User: The target is an XRE family transcriptional regulator from the Microgenomates group, possibly just one domain of it, and the binder is an 82-residue minibinder.

Target sequence: MDKKEWEVQAKKFGRKLAMLRTERKVTQEDLSWGMQVDRTYISLLERGLRNPTLKRLWQISKVLKVPLTELVKF

Starting binder: SDEPVIRALARMVDASSDDELFNRLAGMLRDGYAFYFVMAFESIRDADRARRLHRRLRAYLRDDGDRAGLDFLARQTMRALS

Folding the sequences together gives this model.
Amino acid sequence: MDKKEWEVQAKKFGRKLAMLRTERKVTQEDLSWGMQVDRTYISLLERGLRNPTLKRLWQISKVLKVPLTELVKF
Amino acid sequence: SDEPVIRALARMVDASSDDELFNRLAGMLRDGYAFYFVMAFESIRDADRARRLHRRLRAYLRDDGDRAGLDFLARQTMRALS
Repeated sequence: MDKKEWEVQAKKFGRKLAMLRTERKVTQEDLSWGMQVDRTYISLLERGLRNPTLKRLWQISKVLKVPLTELVKF
Repeated sequence: SDEPVIRALARMVDASSDDELFNRLAGMLRDGYAFYFVMAFESIRDADRARRLHRRLRAYLRDDGDRAGLDFLARQTMRALS
């Protein structure tokens, strides 16, 4: 797959994550605390600058109470 | 739900043998493309196939957190197929 296509998807995911998080009134700090990661990591995710692992997607799903299927629909 | 990427991944899953699908899914995980891994795995339409791929992918993974995420995804996928 094209590396630029993956980067586009990472940006789309970042926007989706920010939307889901704010709808649930969860701050970046709250989410990072629930995932036991630095808040900087959440910021990078939401800016499309990191590709999350399967572990991280699962952790996000648990903290935000969003199914994995919904989390990857962007 | 008819996202072009999701449709393309579903066609790839249906067109792949189990060995080809395992290699593609493992490659997505190795290369850091977990989004597409989730989309592709969820597109498996046969419960026995999902179980076989789950077992092989679980053995491939090294991180307990990734294994837990895979187990969660596989349970969701197989529940949807039942």

Where do they meet?

Model: The site is mostly helical and largely hydrophobic, including the target's Trp6, Phe13, Leu54, Leu57, Trp58, Leu68 and Val72, with Pro52 and Phe74 in loops. The binder faces it mainly with helices 3 and 5. All structures and outcomes here are computed, not measured, with effects judged by comparing predicted interfaces. Each variant is made from, and compared with, the best design so far, called the template.

User: What does Q76E do in binder helix 5?

Model: The modelled interface improves, and Q76E enters the template. Gln76 only grazes target Pro67 and Leu68, whereas glutamate rests against both and hydrogen-bonds to the backbone of Leu68 and Thr69. Its carboxylate is probably a better partner for the backbone NH groups there.

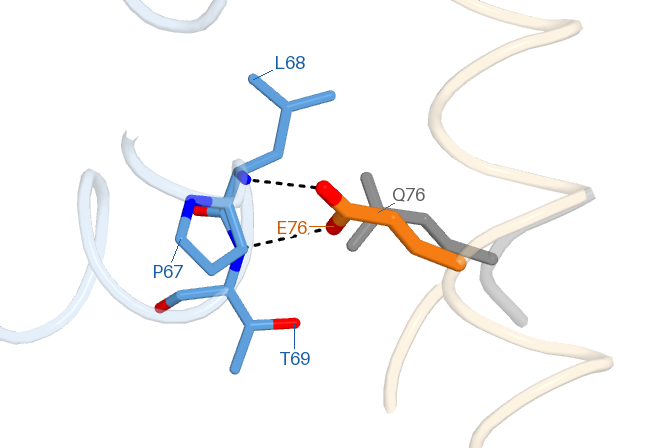
Q76E is shown with the old side chain in gray, the new one in orange, and target Pro67, Leu68 and Thr69 in blue. These views use one predicted model apiece and draw its polar contacts as dashes; the text follows the consensus of the predictions, so the two can differ.

User: What about valine at that position, E76V?

Model: E76V scores far below the template. The binder can no longer be placed reliably on the target, plausibly because valine's short, nonpolar side chain cannot replace the glutamate's hydrogen bonds.

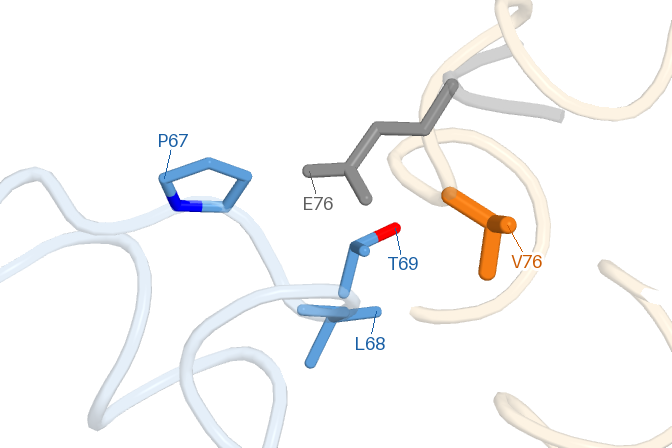
E76V is overlaid on the template's pose beside target Pro67, Leu68 and Thr69.

User: How does Y36F in helix 3 fare?

Model: It scores about level with the template, which keeps Tyr36. Either ring lies against target Met1 and Gln9, so the hydroxyl seems to add little here.

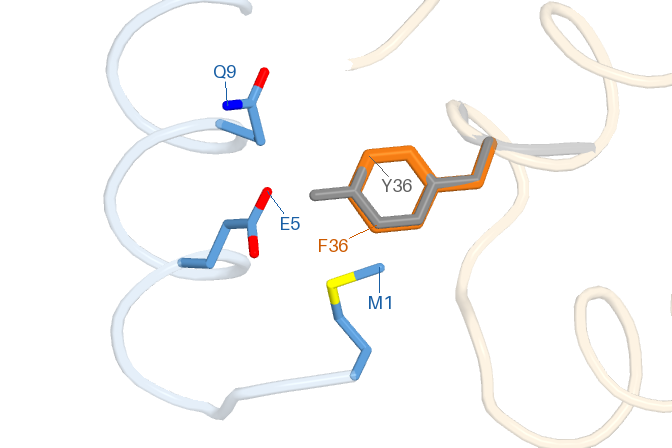
Y36F appears with target Met1, Glu5 and Gln9.

User: And V38S/M39F, further along that helix?

Model: The pair brings a large predicted loss. In the template, binder Val38 and Met39 both cover target Val72, and Met39 also reaches target Phe74; the variant has no dependable placement. Serine may give up hydrophobic contact, or the rigid phenylalanine may fit badly, but their effects cannot be separated.

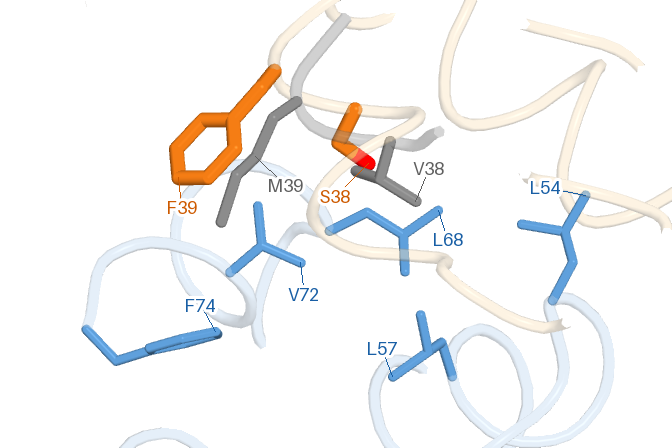
V38S/M39F is laid onto the template's pose among target Leu54, Leu57, Leu68, Val72 and Phe74.

User: What happens with L70Y in helix 5?

Model: The modelled interface deteriorates sharply. Leucine and tyrosine alike only brush target Leu54. Binder Leu61 and Asp66 gain contact with that residue, but binder Leu73 leaves target Leu68, and Glu76 loses both its contact with target Pro67 and its bond to the Leu68 backbone. The larger ring may displace helix 5.

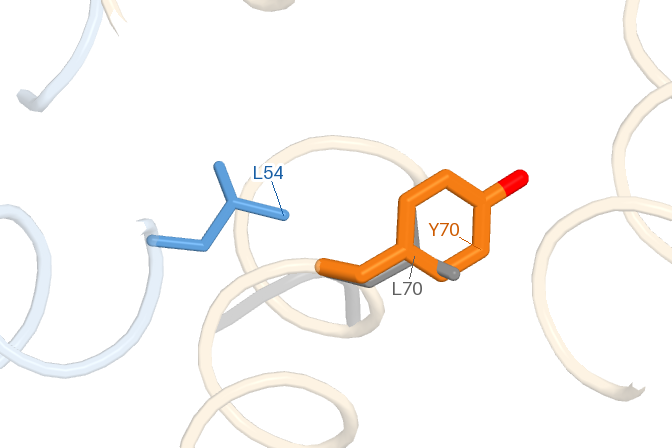
L70Y is drawn next to target Leu54.

User: What does S1N/D2L do at the binder's N-terminus?

Model: There is no clear predicted change, so neither mutation is kept. Position 1 shifts a faint contact from target Phe74 to Lys12. Binder Asp2 has a hydrogen bond to target Gln9 and a salt bridge with Lys12, while leucine leans on Phe74 instead, perhaps an even trade.

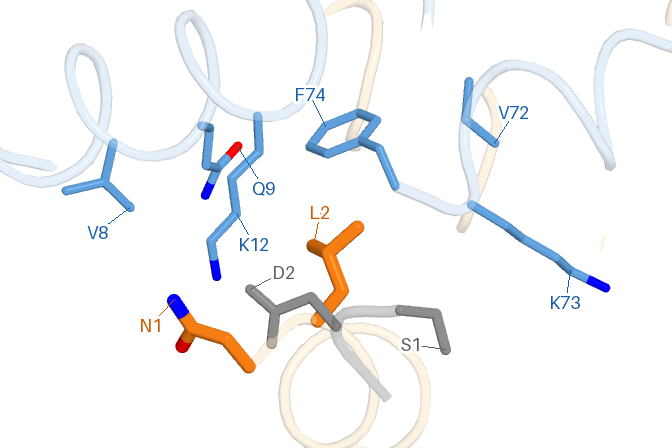
S1N/D2L is shown with target Val8, Gln9, Lys12, Val72, Lys73 and Phe74.

User: How about Y36I/E76D?

Model: This variant scores below the template. Binder Tyr36 contacts target Met1 and Gln9, but isoleucine only skims Met1. Asp76 keeps the glutamate's charge yet makes no stable target contact, probably because it is one carbon shorter. Either mutation could account for the loss.

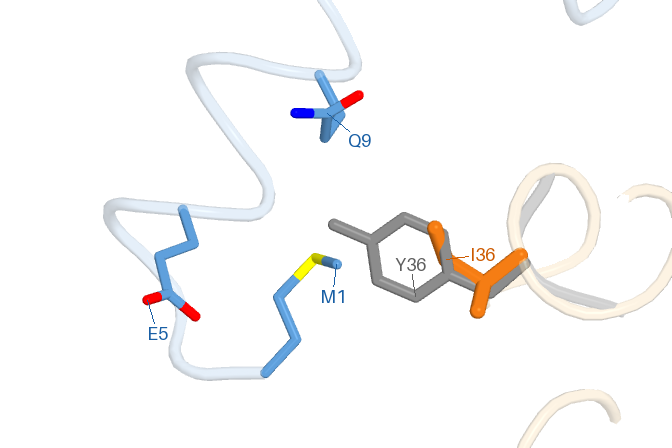
Y36I is shown near target Met1, Glu5 and Gln9.

User: What comes of A34V in helix 3?

Model: It scores about the same, and Ala34 stays. Alanine touches target Thr53, while valine reaches Pro52, Leu54 and Leu57. However, binder Phe35 loses its contact with target Leu57, so valine may simply take over some of its neighbour's packing.

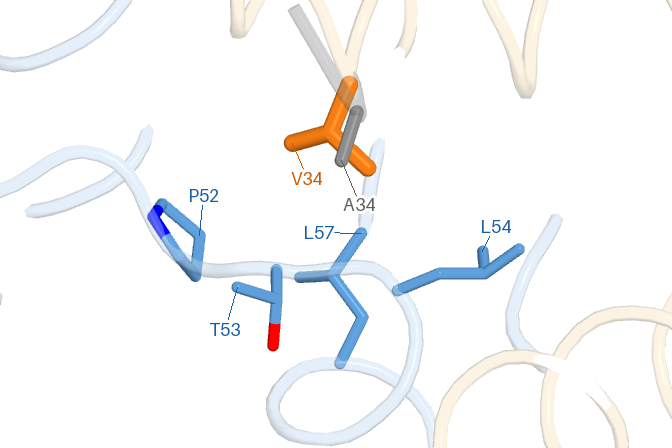
A34V sits beside target Pro52, Thr53, Leu54 and Leu57.

User: And leucine at position 76, E76L?

Model: The predicted loss is large, and no reliable binding arrangement emerges. Leucine is closer to glutamate in size than valine is, but its side chain is equally unable to bond to the backbone of target Leu68 and Thr69. Bulk alone appears insufficient.

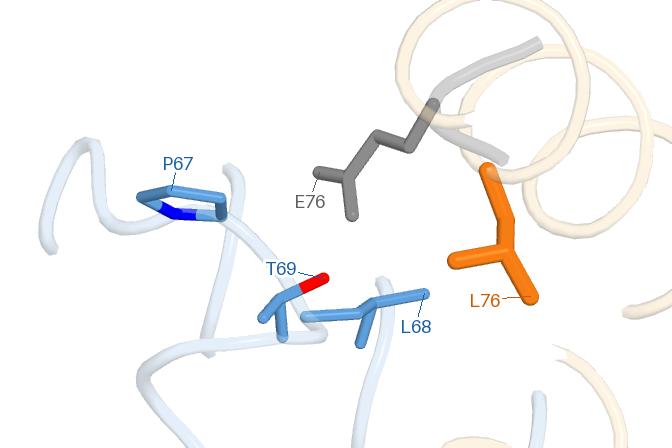
E76L is superimposed on the template's pose near target Pro67, Leu68 and Thr69.

User: What does F37W/G69A do across helices 3 and 5?

Model: It scores far below the template. Either ring at position 37 contacts target Leu54. Binder Gly69 lightly touches target Leu54, Trp58 and Leu68, and alanine presses on the first two. Binder Asp63 gains a salt bridge to target Lys55, but Glu76 loses its packing against target Pro67 and Leu68 and its bond to the Leu68 backbone. Added bulk at either position might lever helix 5 away.

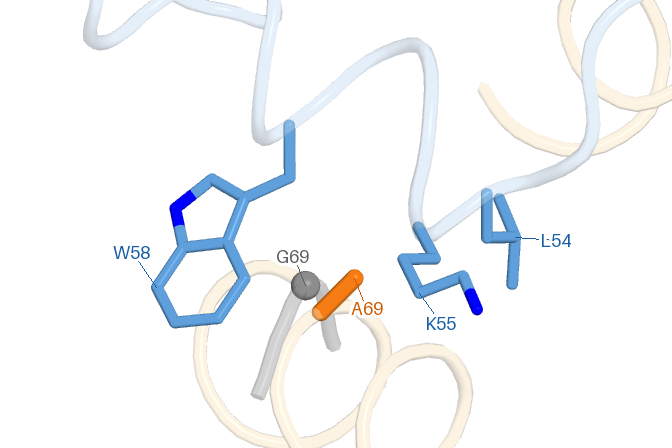
G69A is drawn with target Leu54, Lys55 and Trp58.

User: How does D2T/G65E compare?

Model: The result is a predicted tie, leaving the template as it is. Threonine exchanges the aspartate's links to target Gln9 and Lys12 for backbone hydrogen bonds to Val72 and Phe74, plus packing against Phe74. Binder Gly65 hardly meets target Lys55 and Trp58, while glutamate forms a salt bridge with Lys55. Binder Asp66 loses its bond to that lysine's backbone, so the changes may cancel.

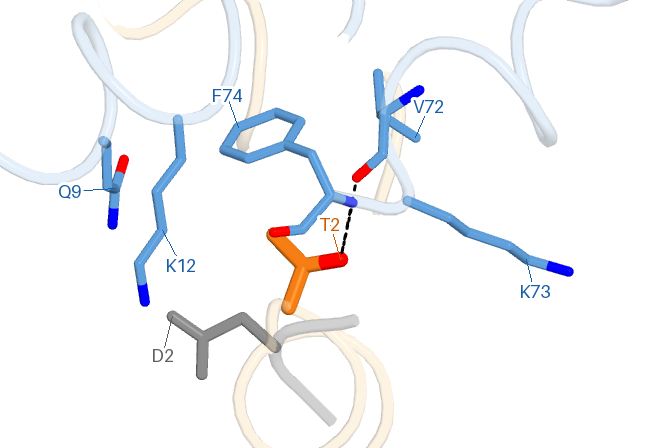
D2T appears with target Gln9, Lys12, Val72, Lys73 and Phe74.

User: What about E42H/E76V?

Model: The modelled interface deteriorates severely. Both template glutamates hydrogen-bond to the backbone of target Thr69, and the variant's position on the target is uncertain. E76V alone already causes a large loss, so this says little about histidine.

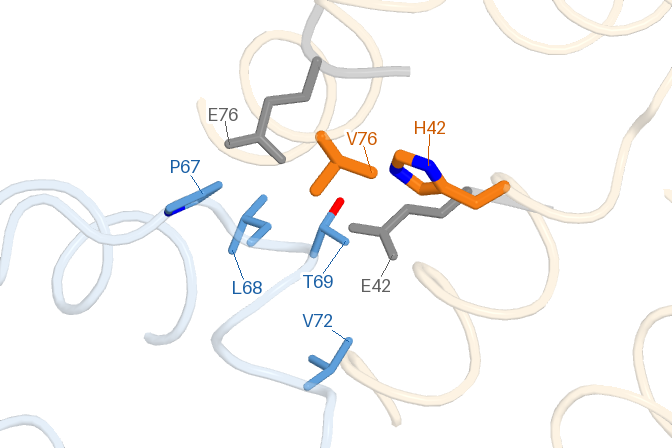
E42H/E76V is overlaid on the template's pose by target Pro67, Leu68, Thr69 and Val72.

User: And D2N on its own?

Model: D2N gives a predicted gain and joins the template. In place of the aspartate's links to target Gln9 and Lys12, asparagine bonds to the backbone of Val72 and Phe74 and lies against Lys73 and Phe74. Its amide can both donate and accept hydrogen bonds, which may suit the target's C-terminus. Threonine bonds to the same residues in D2T/G65E without a gain, so those bonds are not the whole explanation.

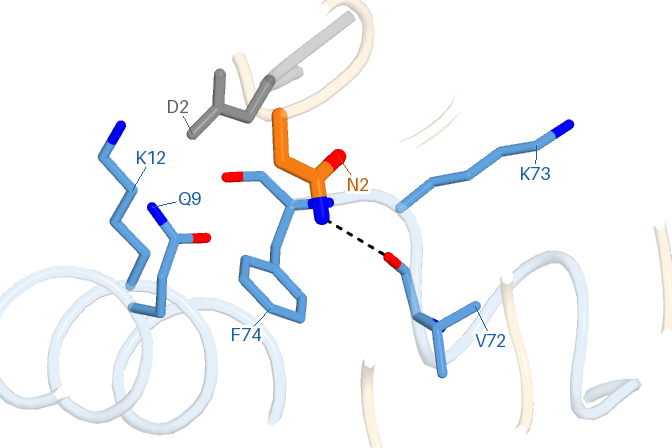
D2N is shown among target Gln9, Lys12, Val72, Lys73 and Phe74.

User: What is the effect of G69F?

Model: G69F scores far below the template. Phenylalanine packs against target Leu54, Trp58 and Leu68, which glycine scarcely reaches. Binder Tyr36 and Asp63 gain polar links to target Glu5 and Lys55, respectively, but binder Phe35 loses target Trp6, and binder Glu42 loses target Thr69. The ring probably acts as a wedge that changes how the binder sits.

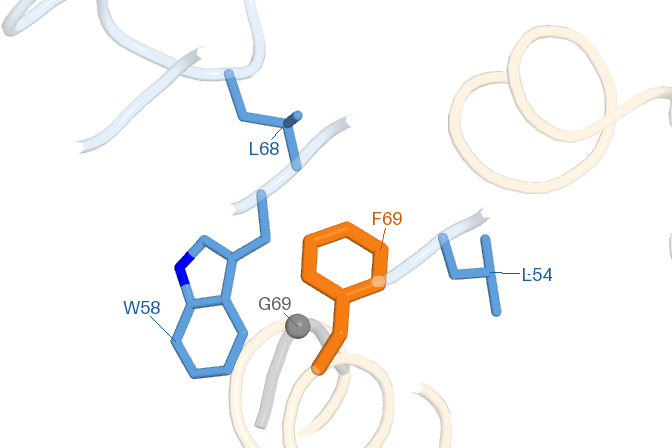
G69F is drawn against target Leu54, Trp58 and Leu68.

User: How does M39I fare?

Model: It makes little predicted difference, and Met39 remains. Methionine spans target Val72 and Phe74, while isoleucine holds only Val72, suggesting that this position need not reach both.

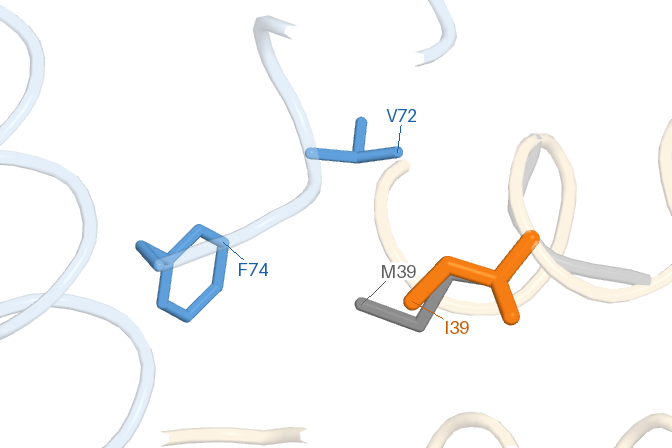
M39I appears beside target Val72 and Phe74.

User: What happens with E42A/F72Q?

Model: The modelled interface improves, and both mutations are carried forward. Alanine gives up the hydrogen bonds from binder Glu42 to target Thr69. Glutamine keeps the phenylalanine's contact with target Leu68 but not Trp58, and binder Leu73 also leaves Leu68. Meanwhile, binder Glu76 gains packing and a further hydrogen bond with target Thr69. The pair may let Glu76 settle more closely, though neither mutation can be credited alone.

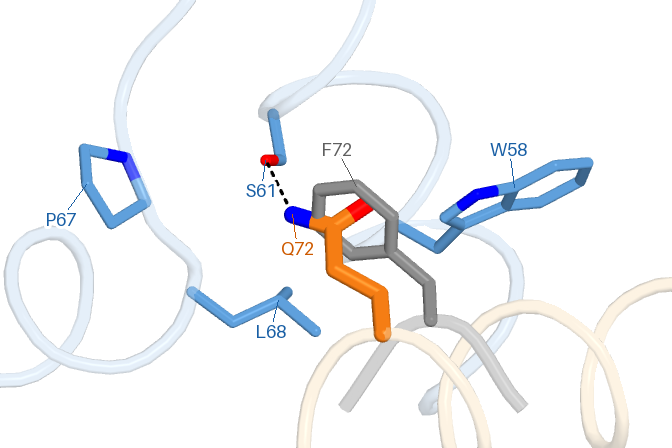
F72Q is shown with target Trp58, Ser61, Pro67 and Leu68.

User: What about Q72L?

Model: Q72L scores on a par with the template, so Gln72 is retained. Leucine adds target Trp58 to the existing Leu68 contact, but binder Phe35 and Tyr36 lose target Trp6 and Gln9, respectively, which may offset it.

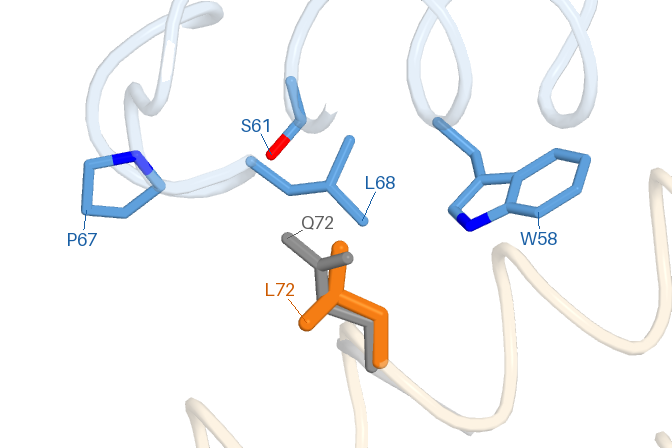
Q72L sits near target Trp58, Ser61, Pro67 and Leu68.

User: And D66E in helix 5?

Model: Neither a gain nor a loss is evident in the prediction, and Asp66 stays. Glutamate keeps the bond to the backbone of target Lys55, adds one to Thr53, and rests on Leu54 and Lys55. The contacts do not explain why this brings no benefit.

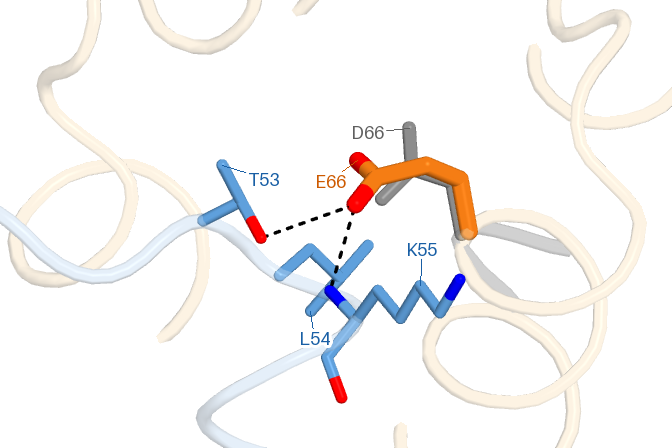
D66E is drawn with target Thr53, Leu54 and Lys55.

User: Which design is best overall?

Model: The one carrying D2N/E42A/F72Q/Q76E scores far above the start, and its interface is predicted with confidence.

Final binder: SNEPVIRALARMVDASSDDELFNRLAGMLRDGYAFYFVMAFASIRDADRARRLHRRLRAYLRDDGDRAGLDQLARETMRALS

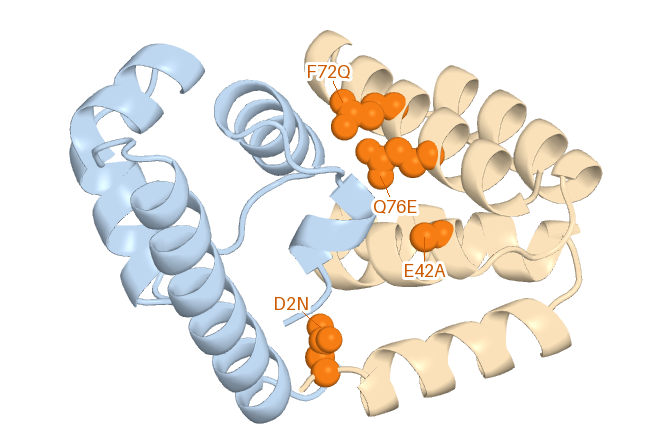
The whole complex shows the target in pale blue and the binder in pale orange, with the D2N/E42A/F72Q/Q76E side chains as orange spheres.

User: What does this target want from a binder?

Model: The predictions favor a hydrophobic centre flanked by hydrogen bonds to the target's backbone. Binder helix 3 supplies the centre. Its Phe35, never varied here, sits among target Trp6, Phe13, Pro52, Leu57 and Phe74, supported by aromatic rings at binder positions 36 and 37 and aliphatic side chains at 38 and 39. Phenylalanine at 36 and isoleucine at 39 are tolerated.

On the binder's flanks, the clearest preference is glutamate at 76, with the reach and chemistry to bond to target Leu68 and Thr69. Asparagine is favored at position 2, as is alanine at 42 paired with glutamine or leucine at 72.

The predictions argue against valine or leucine at 76, large rings at 69 or 70, and the pairs V38S/M39F, Y36I/E76D and F37W/G69A. Extra contacts alone do not ensure a predicted gain, especially when the new side chain disturbs those made elsewhere.